# Side-chain choices in a minibinder for a Leuconostoc RNA ligase family protein

The target is a 2'-5' RNA ligase family protein from Leuconostoc, possibly a single domain of it. Its site combines an N-terminal strand, which pairs with a binder strand, and neighboring hydrophobic and charged patches that meet the binder's helices.

Target sequence: MLRSILIFPKLSEITTIQNIRRELDPLYPHIRPHITLVFPFESEATDEVIIQNIQTILKPFSAFNVTFENFSSDEKSYLWLPVDEGYSVIQKMHDVLYQYPLFSPFSRPEFPHTPHITVGQIHNQQAMLSTLKVLNSKQLQIHAEIDTV

Starting binder: SISVLIIGETRAIMGALLDANVGAVNLSPELLNIVEQMLDIYRSGSDDDVRFSELFKEFDKYSNRKDVTKDEKDFFSAFLTY

The two are predicted to dock like this:
């Protein structure tokens, strides 16, 4: 069955982020703001087995705080809010999960893991640059707490 | 909180990602055929999770080919890196 493993951070500015996403993100009605931990994968493992393995693998990780950089582009079409403080912790969680047999067949080293929240999609590069200037002019300070499973 | 998304939620999200990106790049006929079948399930509101998962396996297998075009690589990137 097709699955994905996501972090739903407790954002300090959730209403502001949701207002941006409502305007700019075609996935706004489908999912809340999140950080991808494991890329989409197809597995015959049950949800119970997947959850138990995540809990075991991530047990050494405690709850932690994150901050975010300025809004940026993925240099294609996505408008991102990249993680700043906490970046290395999320990358370590991602990397450790893929070291285990349940996830290792699905490793995609050609697609680097850059911890972020997607807040929009803009295909026109001039419109993207203009939008980034407007959003970053507000100098938003966004932080979150990430709890364990 | 860290969460596992199940097939129903993941299918809706993946379908929406495919729909948002399919018109932005040129896909080869073979990949486009796979993507359009997945989109048919999504756009119809079908809950055929088994068929969607089988099509995703073909989609994923295609992404590992050596002969994918730049547009196709950008499409996979948009799908994976949302």
């Amino acid at each position: 069955m097709l699955r994905s493993i996501l972090i739903f951070p407790k954002l300090s500015e959730i209403t502001t982020i949701q207002n941006i996403r409502r305007e700019l993100d075609p996935l706004y009605p489908h999912i809340r703001p999140h950080i991808t931990l494991v890329f989409p994968f197809e597995s015959e493992a049950t949800d119970e087995v997947i959850i138990q393995n995540i809990q075991t693998i991530l047990k050494p990780f405690s709850a932690f705080n994150v901050t975010f950089e300025n809004f940026s582009s993925d240099e294609k079409s996505y408008l991102w809010l990249p993680v700043d403080e906490g970046y290395s912790v999320i990358q370590k969680m991602h990397d450790v999960l893929y070291q285990y047999p349940l996830f290792s067949p699905f490793s995609r080293p050609e697609f680097p893991h850059t911890p972020h929240i997607t807040v929009g999609q803009i295909h026109n590069q001039q419109a993207m640059l203009s939008t980034l200037k407007v959003l970053n002019s507000k100098q938003l300070q966004i932080h979150a707490e990430i709890d364990t499973v | 909180s860290i969460s596992v998304l199940i097939i129903g939620e993941t299918r809706a999200i993946m379908g929406a990602l495919l729909d948002a990106n399919v018109g932005a790049v040129n896909l080869s006929p073979e990949l486009l055929n796979i993507v359009e079948q997945m989109l048919d399930i999504y756009r119809s509101g079908s809950d055929d999770d088994v068929r969607f998962s089988e099509l995703f396996k073909e989609f994923d297998k295609y992404s590992n080919r050596k002969d994918v075009t730049k547009d196709e690589k950008d499409f996979f990137s948009a799908f994976l890196t949302y």

All structures and binding effects here are computed, not measured. Mutations are in the binder, and each variant is compared with the parent, the best design so far.

## N64R

Asn64, in binder helix 3, only grazes target Glu110. What does arginine do here?

Prediction: The modelled interface improves, and this variant becomes the parent. Arg64 hydrogen-bonds to the backbone of target Phe106 and Ser107 and rests against Arg108. Those bonds probably outweigh the repulsion between the two arginines.

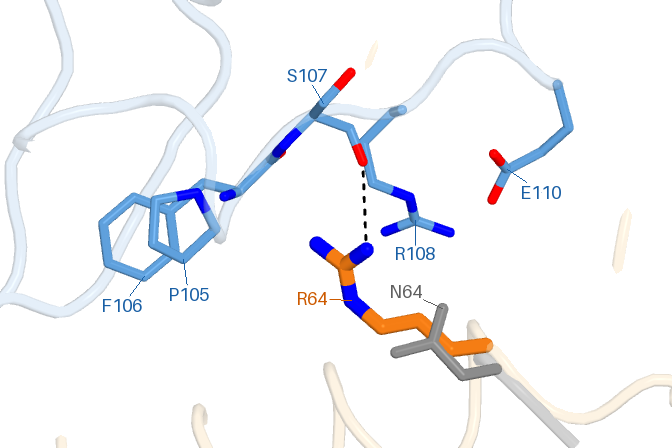
N64R beside target Phe106, Ser107 and Arg108, with the old side chain gray, the new one orange and target residues blue. Here and below, any dashes link polar atoms that lie close in one sampled model; a bond that most other predictions lack is treated as absent in the text.

## I7P

Ile7, early in binder helix 1, contacts target Met1 and Leu2. How does proline fare?

Prediction: It is expected to enhance affinity and is carried forward. Pro7 lies against target Met1 and Arg3. Its ring restricts the backbone, which may steady the passage from strand to helix.

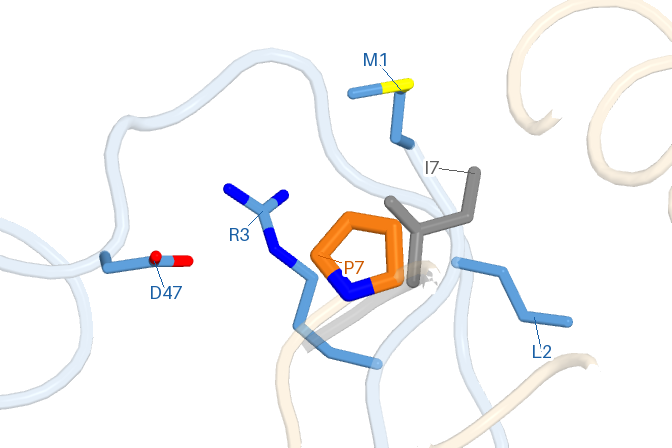
I7P with target Met1, Leu2 and Arg3.

## S3E

Ser3, in the binder strand, pairs with the backbone of target Leu6 and touches Phe8. Does glutamate make a difference?

Prediction: The variant is level with the parent, which stays. Glu3 keeps both contacts and adds a salt bridge to target Arg32, perhaps offset by the cost of shedding water.

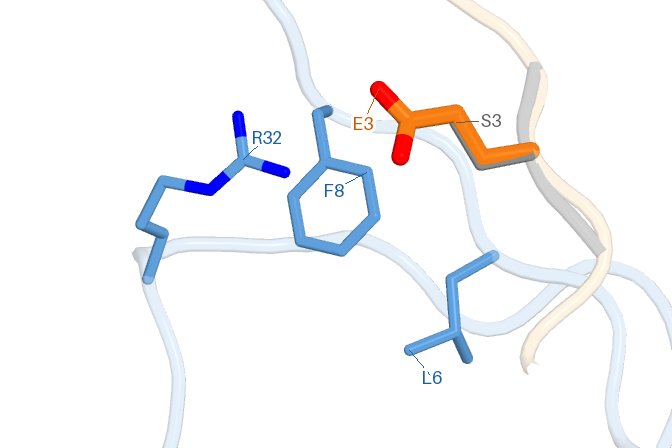
S3E with target Leu6, Phe8 and Arg32.

## F52Y

Phe52, in binder helix 3, leans on target Leu2. What if it becomes tyrosine?

Prediction: The change is computed to be neutral and is not kept. Tyr52 still meets target Leu2, suggesting that the shared ring does the work.

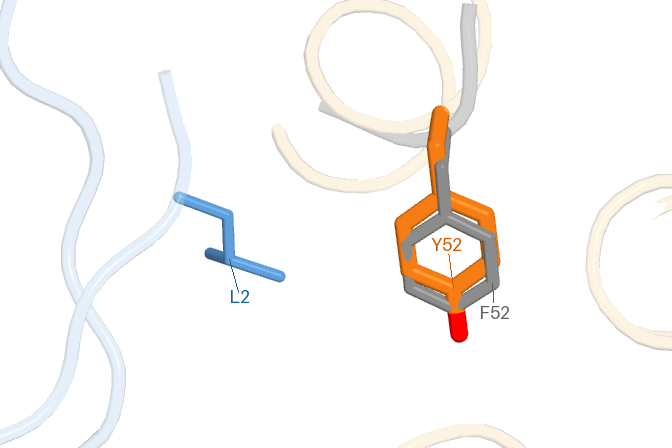
F52Y beside target Leu2.

## L5M

Binder strand residue Leu5 pairs with the backbone of target Ser4 and contacts Leu6 and Phe8. How does methionine compare?

Prediction: It matches the parent in silico, and Leu5 stays. Met5 preserves these contacts and adds packing against target Ser4, so either hydrophobic chain seems adequate.

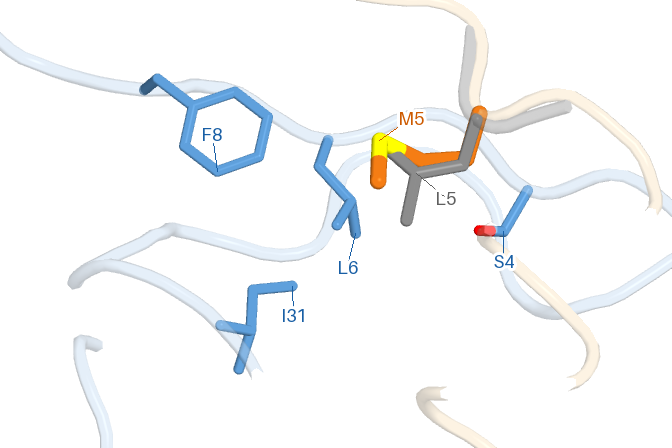
L5M with target Ser4, Leu6 and Phe8.

## T10M + A12I + F79V

In binder helix 1, Thr10 touches target Leu2 and Arg3 and hydrogen-bonds to the Ser4 backbone. Binder Ala12 has no lasting contact, and Phe79, in helix 4, skims target Tyr78. What follows from methionine, isoleucine and valine, respectively?

Prediction: The variant outperforms the parent in silico and replaces it. Met10 trades the hydrogen bond for packing across target Leu2, Arg3, Ser4 and Pro40. Ile12 reaches target His30, while Val79 makes no persistent contact. Added nonpolar burial may explain the gain, but no single mutation can be credited.

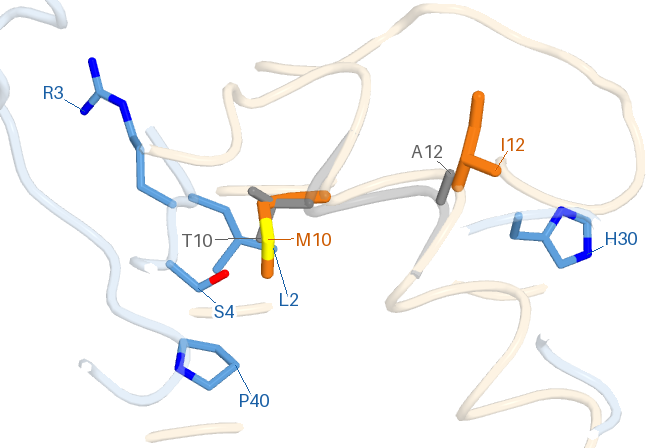
T10M and A12I with target Leu2, Arg3, Ser4, His30 and Pro40.

## K57G

Lys57, in binder helix 3, forms a salt bridge with target Glu42. What happens with glycine?

Prediction: Expected affinity is about the same, and the parent stands. Gly57 loses the contact, which suggests that this bridge contributes little.

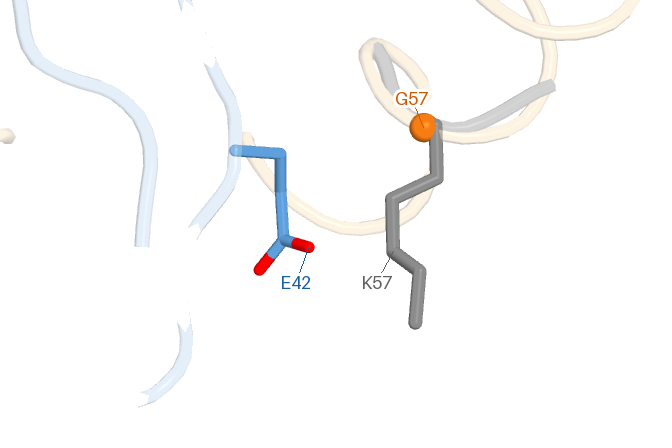
K57G beside target Glu42.

## Y82F

The binder's terminal Tyr82 hydrogen-bonds to target Asp25, contacts Leu27, His34 and Tyr78, and bonds through its backbone to His116 and Thr118. What does removing its hydroxyl do?

Prediction: The modelled interface holds steady, and Tyr82 stays. Phe82 shifts to lie among target Leu6, Leu27, His34 and Pro40, its backbone bonding to Thr36. The new contacts may compensate for the lost ones.

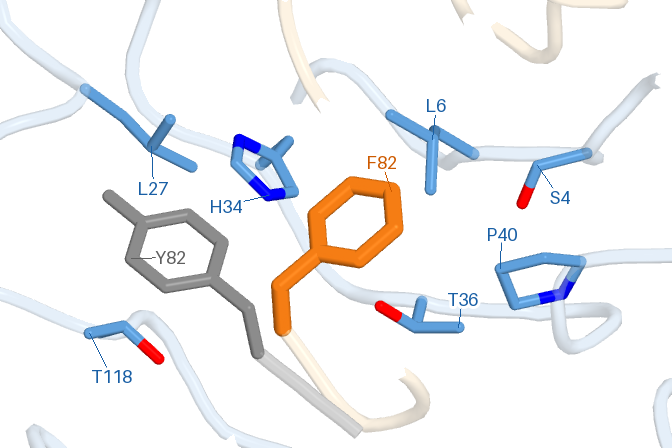
Y82F with target Leu6, Leu27, His34, Thr36 and Pro40.

## Y82L

The ring of binder Tyr82 meets target Leu27, His34 and Tyr78. How does nonaromatic leucine do?

Prediction: There is no clear predicted gain or loss, so the parent remains. Leu82 touches target Thr36 and Pro40 and bonds through its backbone to His34. The terminus seems able to settle in more than one way.

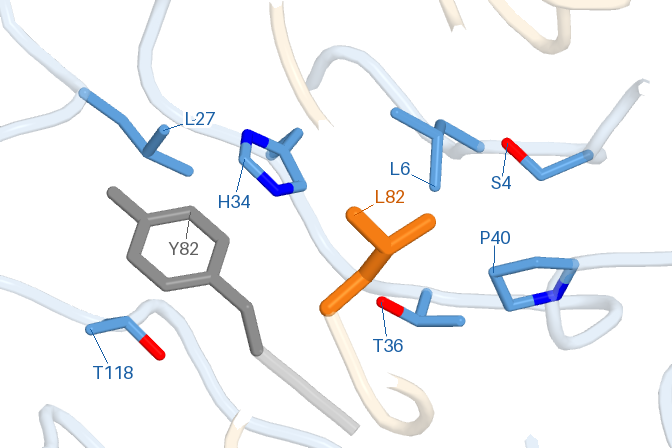
Y82L with target His34, Thr36 and Pro40.

## I13M + A78F + L80I

Ile13, in binder helix 1, touches target Ile31. In helix 4, Ala78 contacts target Tyr78, and Leu80 meets target Pro40, Arg108 and Phe111. What do methionine, phenylalanine and isoleucine bring?

Prediction: Together they are neutral in silico and are set aside. Met13 adds target Leu27, Phe78 adds target Lys76 and Ser77, and Ile80 exchanges target Pro40 for Phe39. The contacts do not explain why broader packing yields nothing.

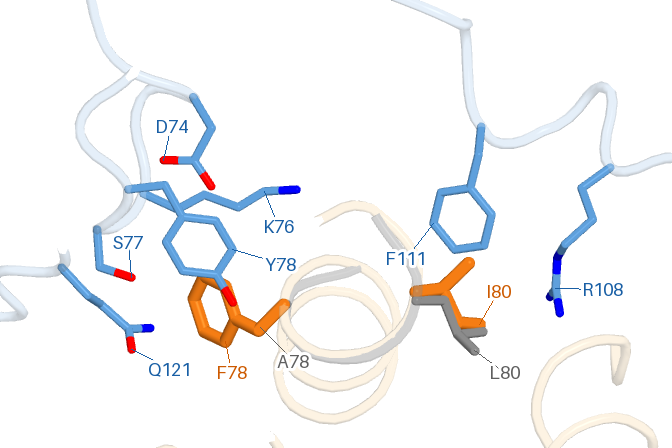
L80I and A78F with target Lys76, Ser77, Tyr78, Arg108 and Phe111.

## K57E + R64H + F76V

Binder Lys57 pairs with target Glu42, binder Arg64 bonds to target Phe106 and Ser107, and Phe76, in binder helix 4, brushes target Phe111. What if they become glutamate, histidine and valine?

Prediction: Computed affinity hardly moves, and none is kept. Glu57 faces the like charge of target Glu42, His64 loses the arginine's hydrogen bonds, and Val76 remains peripheral. Given the earlier predicted gain from Arg64, these contacts leave the result unexplained.

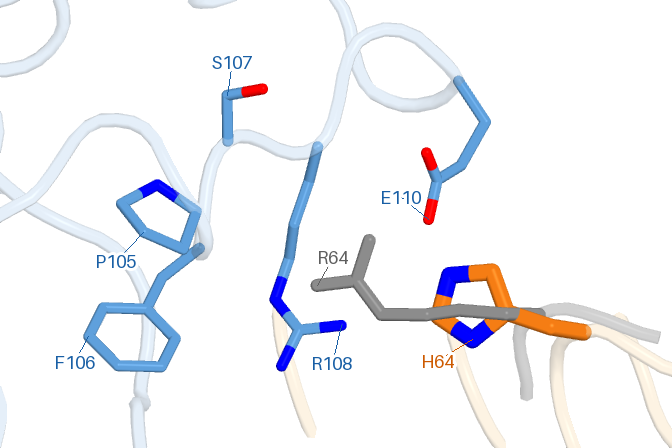
R64H with target Phe106, Ser107, Arg108 and Glu110.

## A24L

Ala24, in a binder loop, scarcely reaches target His123. Does leucine's length matter?

Prediction: The variant ties with the parent in silico and is not adopted. Leu24 does rest on target His123, but the contact may be too exposed to count.

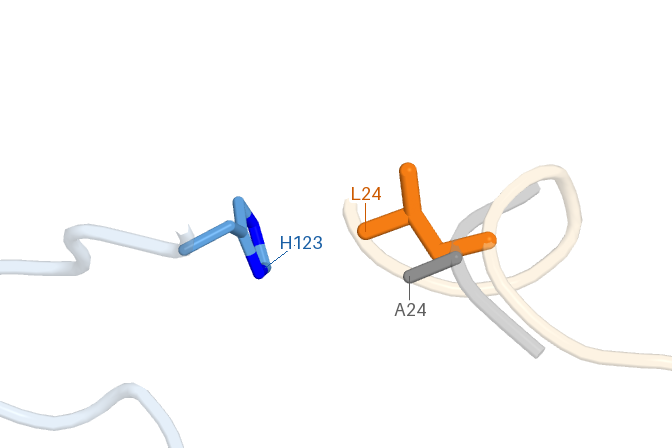
A24L beside target His123.

## Y82I

Binder Tyr82 links to target Asp25, His116 and Thr118 by hydrogen bonds. What is the effect of branched isoleucine?

Prediction: Modelled binding is comparable, and tyrosine is retained. Ile82 contacts target Leu6 and Pro40, its backbone bonding to His34 and Thr36. This again suggests an adaptable terminus.

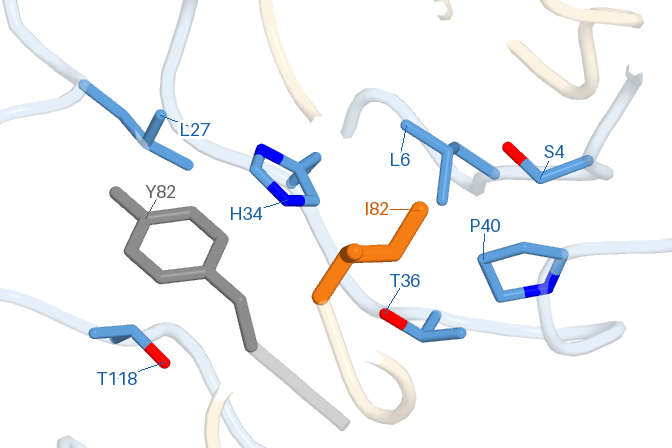
Y82I with target Leu6, His34, Thr36 and Pro40.

## M10S

Met10, in binder helix 1, spans target Leu2, Arg3, Ser4 and Pro40. How does small, polar serine compare?

Prediction: It performs similarly in silico, and Met10 stays. Ser10 hydrogen-bonds to the backbone of target Leu2, and binder Met14 regains contact with that leucine. These may replace the lost packing, so bulk at position 10 appears optional.

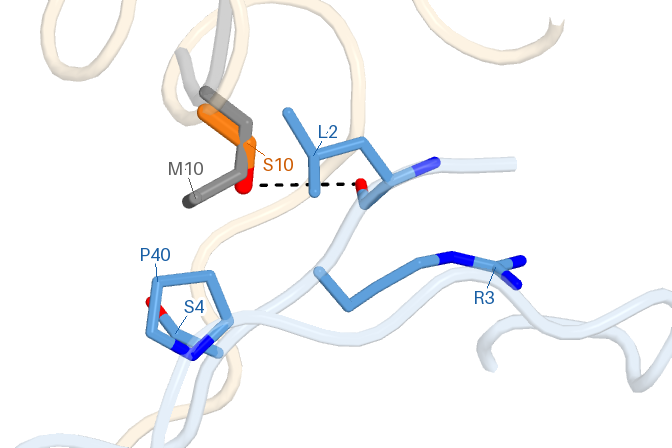
M10S with target Leu2, Arg3, Ser4 and Pro40.

## I6K

Ile6, in the loop after the binder strand, has only marginal contact with target Leu2 and Asp47. What does a positive charge do?

Prediction: Lysine is computed to be neutral, leaving the parent in place. Lys6 lies against target Asp47 without a steady salt bridge, which may be why the opposite charges add little.

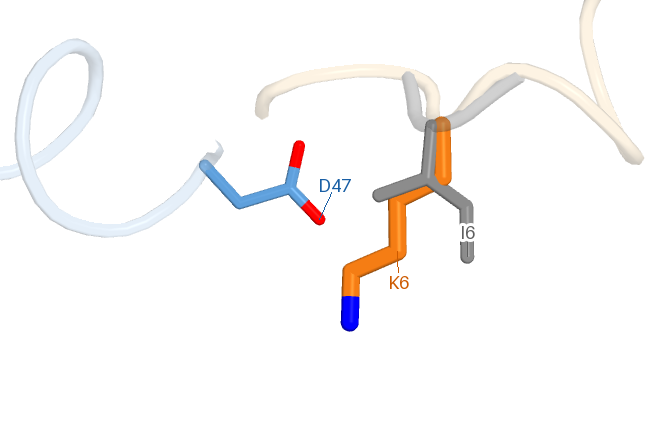
I6K beside target Asp47.

## S1N + Y42E + T81N

Binder Ser1 pairs with the backbone of target Phe8. Tyr42, in binder helix 2, grazes target His30, and Thr81, in the binder's tail, touches target Phe39 and Phe111. How do asparagine, glutamate and asparagine fare?

Prediction: Expected affinity is essentially unchanged, and the parent is kept. Asn1 adds hydrogen bonds to the backbone of target Phe8, Glu145 and Asp147. Glu42 has no stable contact, Asn81 loses target Phe39, and binder Tyr82 loses its bond to target Thr118. These effects may cancel.

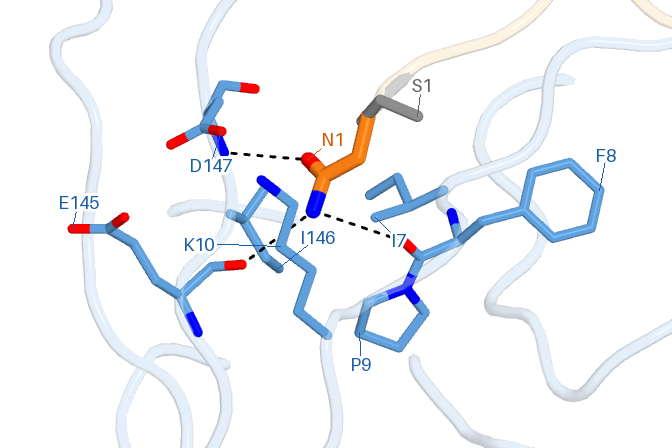
S1N with target Phe8, Glu145 and Asp147.

## I13F

Ile13, in binder helix 1, sits against target Ile31. What about an aromatic ring?

Prediction: The modelled interface neither improves nor deteriorates, and Ile13 stays. Phe13 also reaches target Leu27 and His34, but binder Ala16 loses its contact with that leucine, so packing may simply be redistributed.

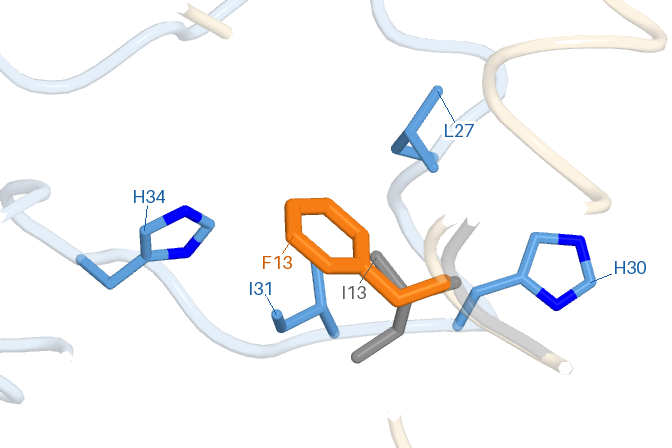
I13F with target Leu27, Ile31 and His34.

## L80I

Leu80, in binder helix 4, contacts target Pro40, Arg108 and Phe111. What does isoleucine do on its own?

Prediction: It is on a par with leucine in silico and is not carried forward. Ile80 swaps target Pro40 for Phe39 and keeps the other two, probably burying a similar surface.

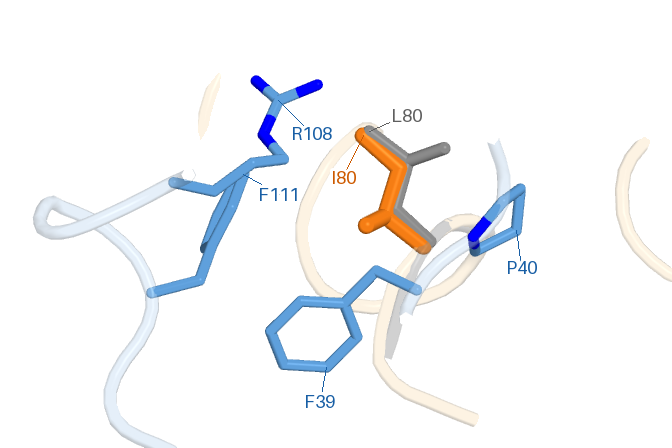
L80I with target Phe39, Pro40, Arg108 and Phe111.

## What this target wants from a binder

The best design carries I7P + T10M + A12I + N64R + F79V. It shows a large predicted gain over the start, and its interface is modelled with confidence.

Final binder: SISVLIPGEMRIIMGALLDANVGAVNLSPELLNIVEQMLDIYRSGSDDDVRFSELFKEFDKYSRRKDVTKDEKDFFSAVLTY

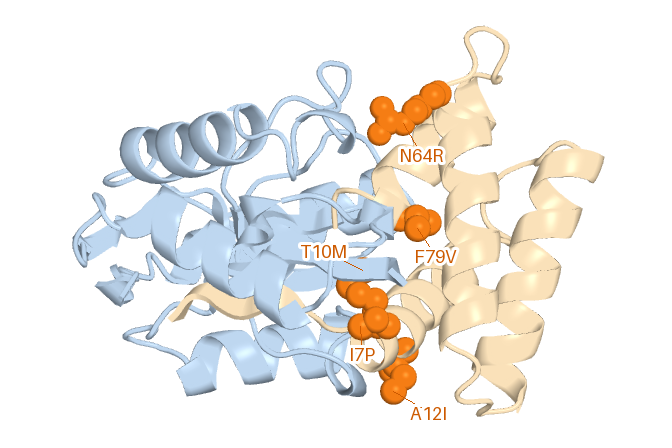
The final complex, with the target pale blue, the binder pale orange and side chains that differ from the start as orange spheres.

The predictions favor a binder whose positions 1, 3 and 5 pair with the backbone of target Phe8, Leu6 and Ser4, followed by proline at 7. Hydrophobic binder residues at 13, 16 and 17 cover target Leu27, His30 and Ile31, and aromatic rings at 52 and 56 cover target Leu2. Arginine at 64 is favored over asparagine, apparently for reaching the backbone of target Phe106 and Ser107. Binder Met10, Ile12 and Val79 are favored as a set, although serine also serves at 10.

Binder position 80 accepts leucine or isoleucine, and 82 accepts tyrosine or any of the hydrophobic replacements tried. No variant is computed to be clearly unfavorable, so the evidence on what to avoid is limited. The predictions argue mainly against returning to isoleucine at 7 or asparagine at 64, and against relying on an extra salt bridge or a bulkier side chain merely because it adds contacts.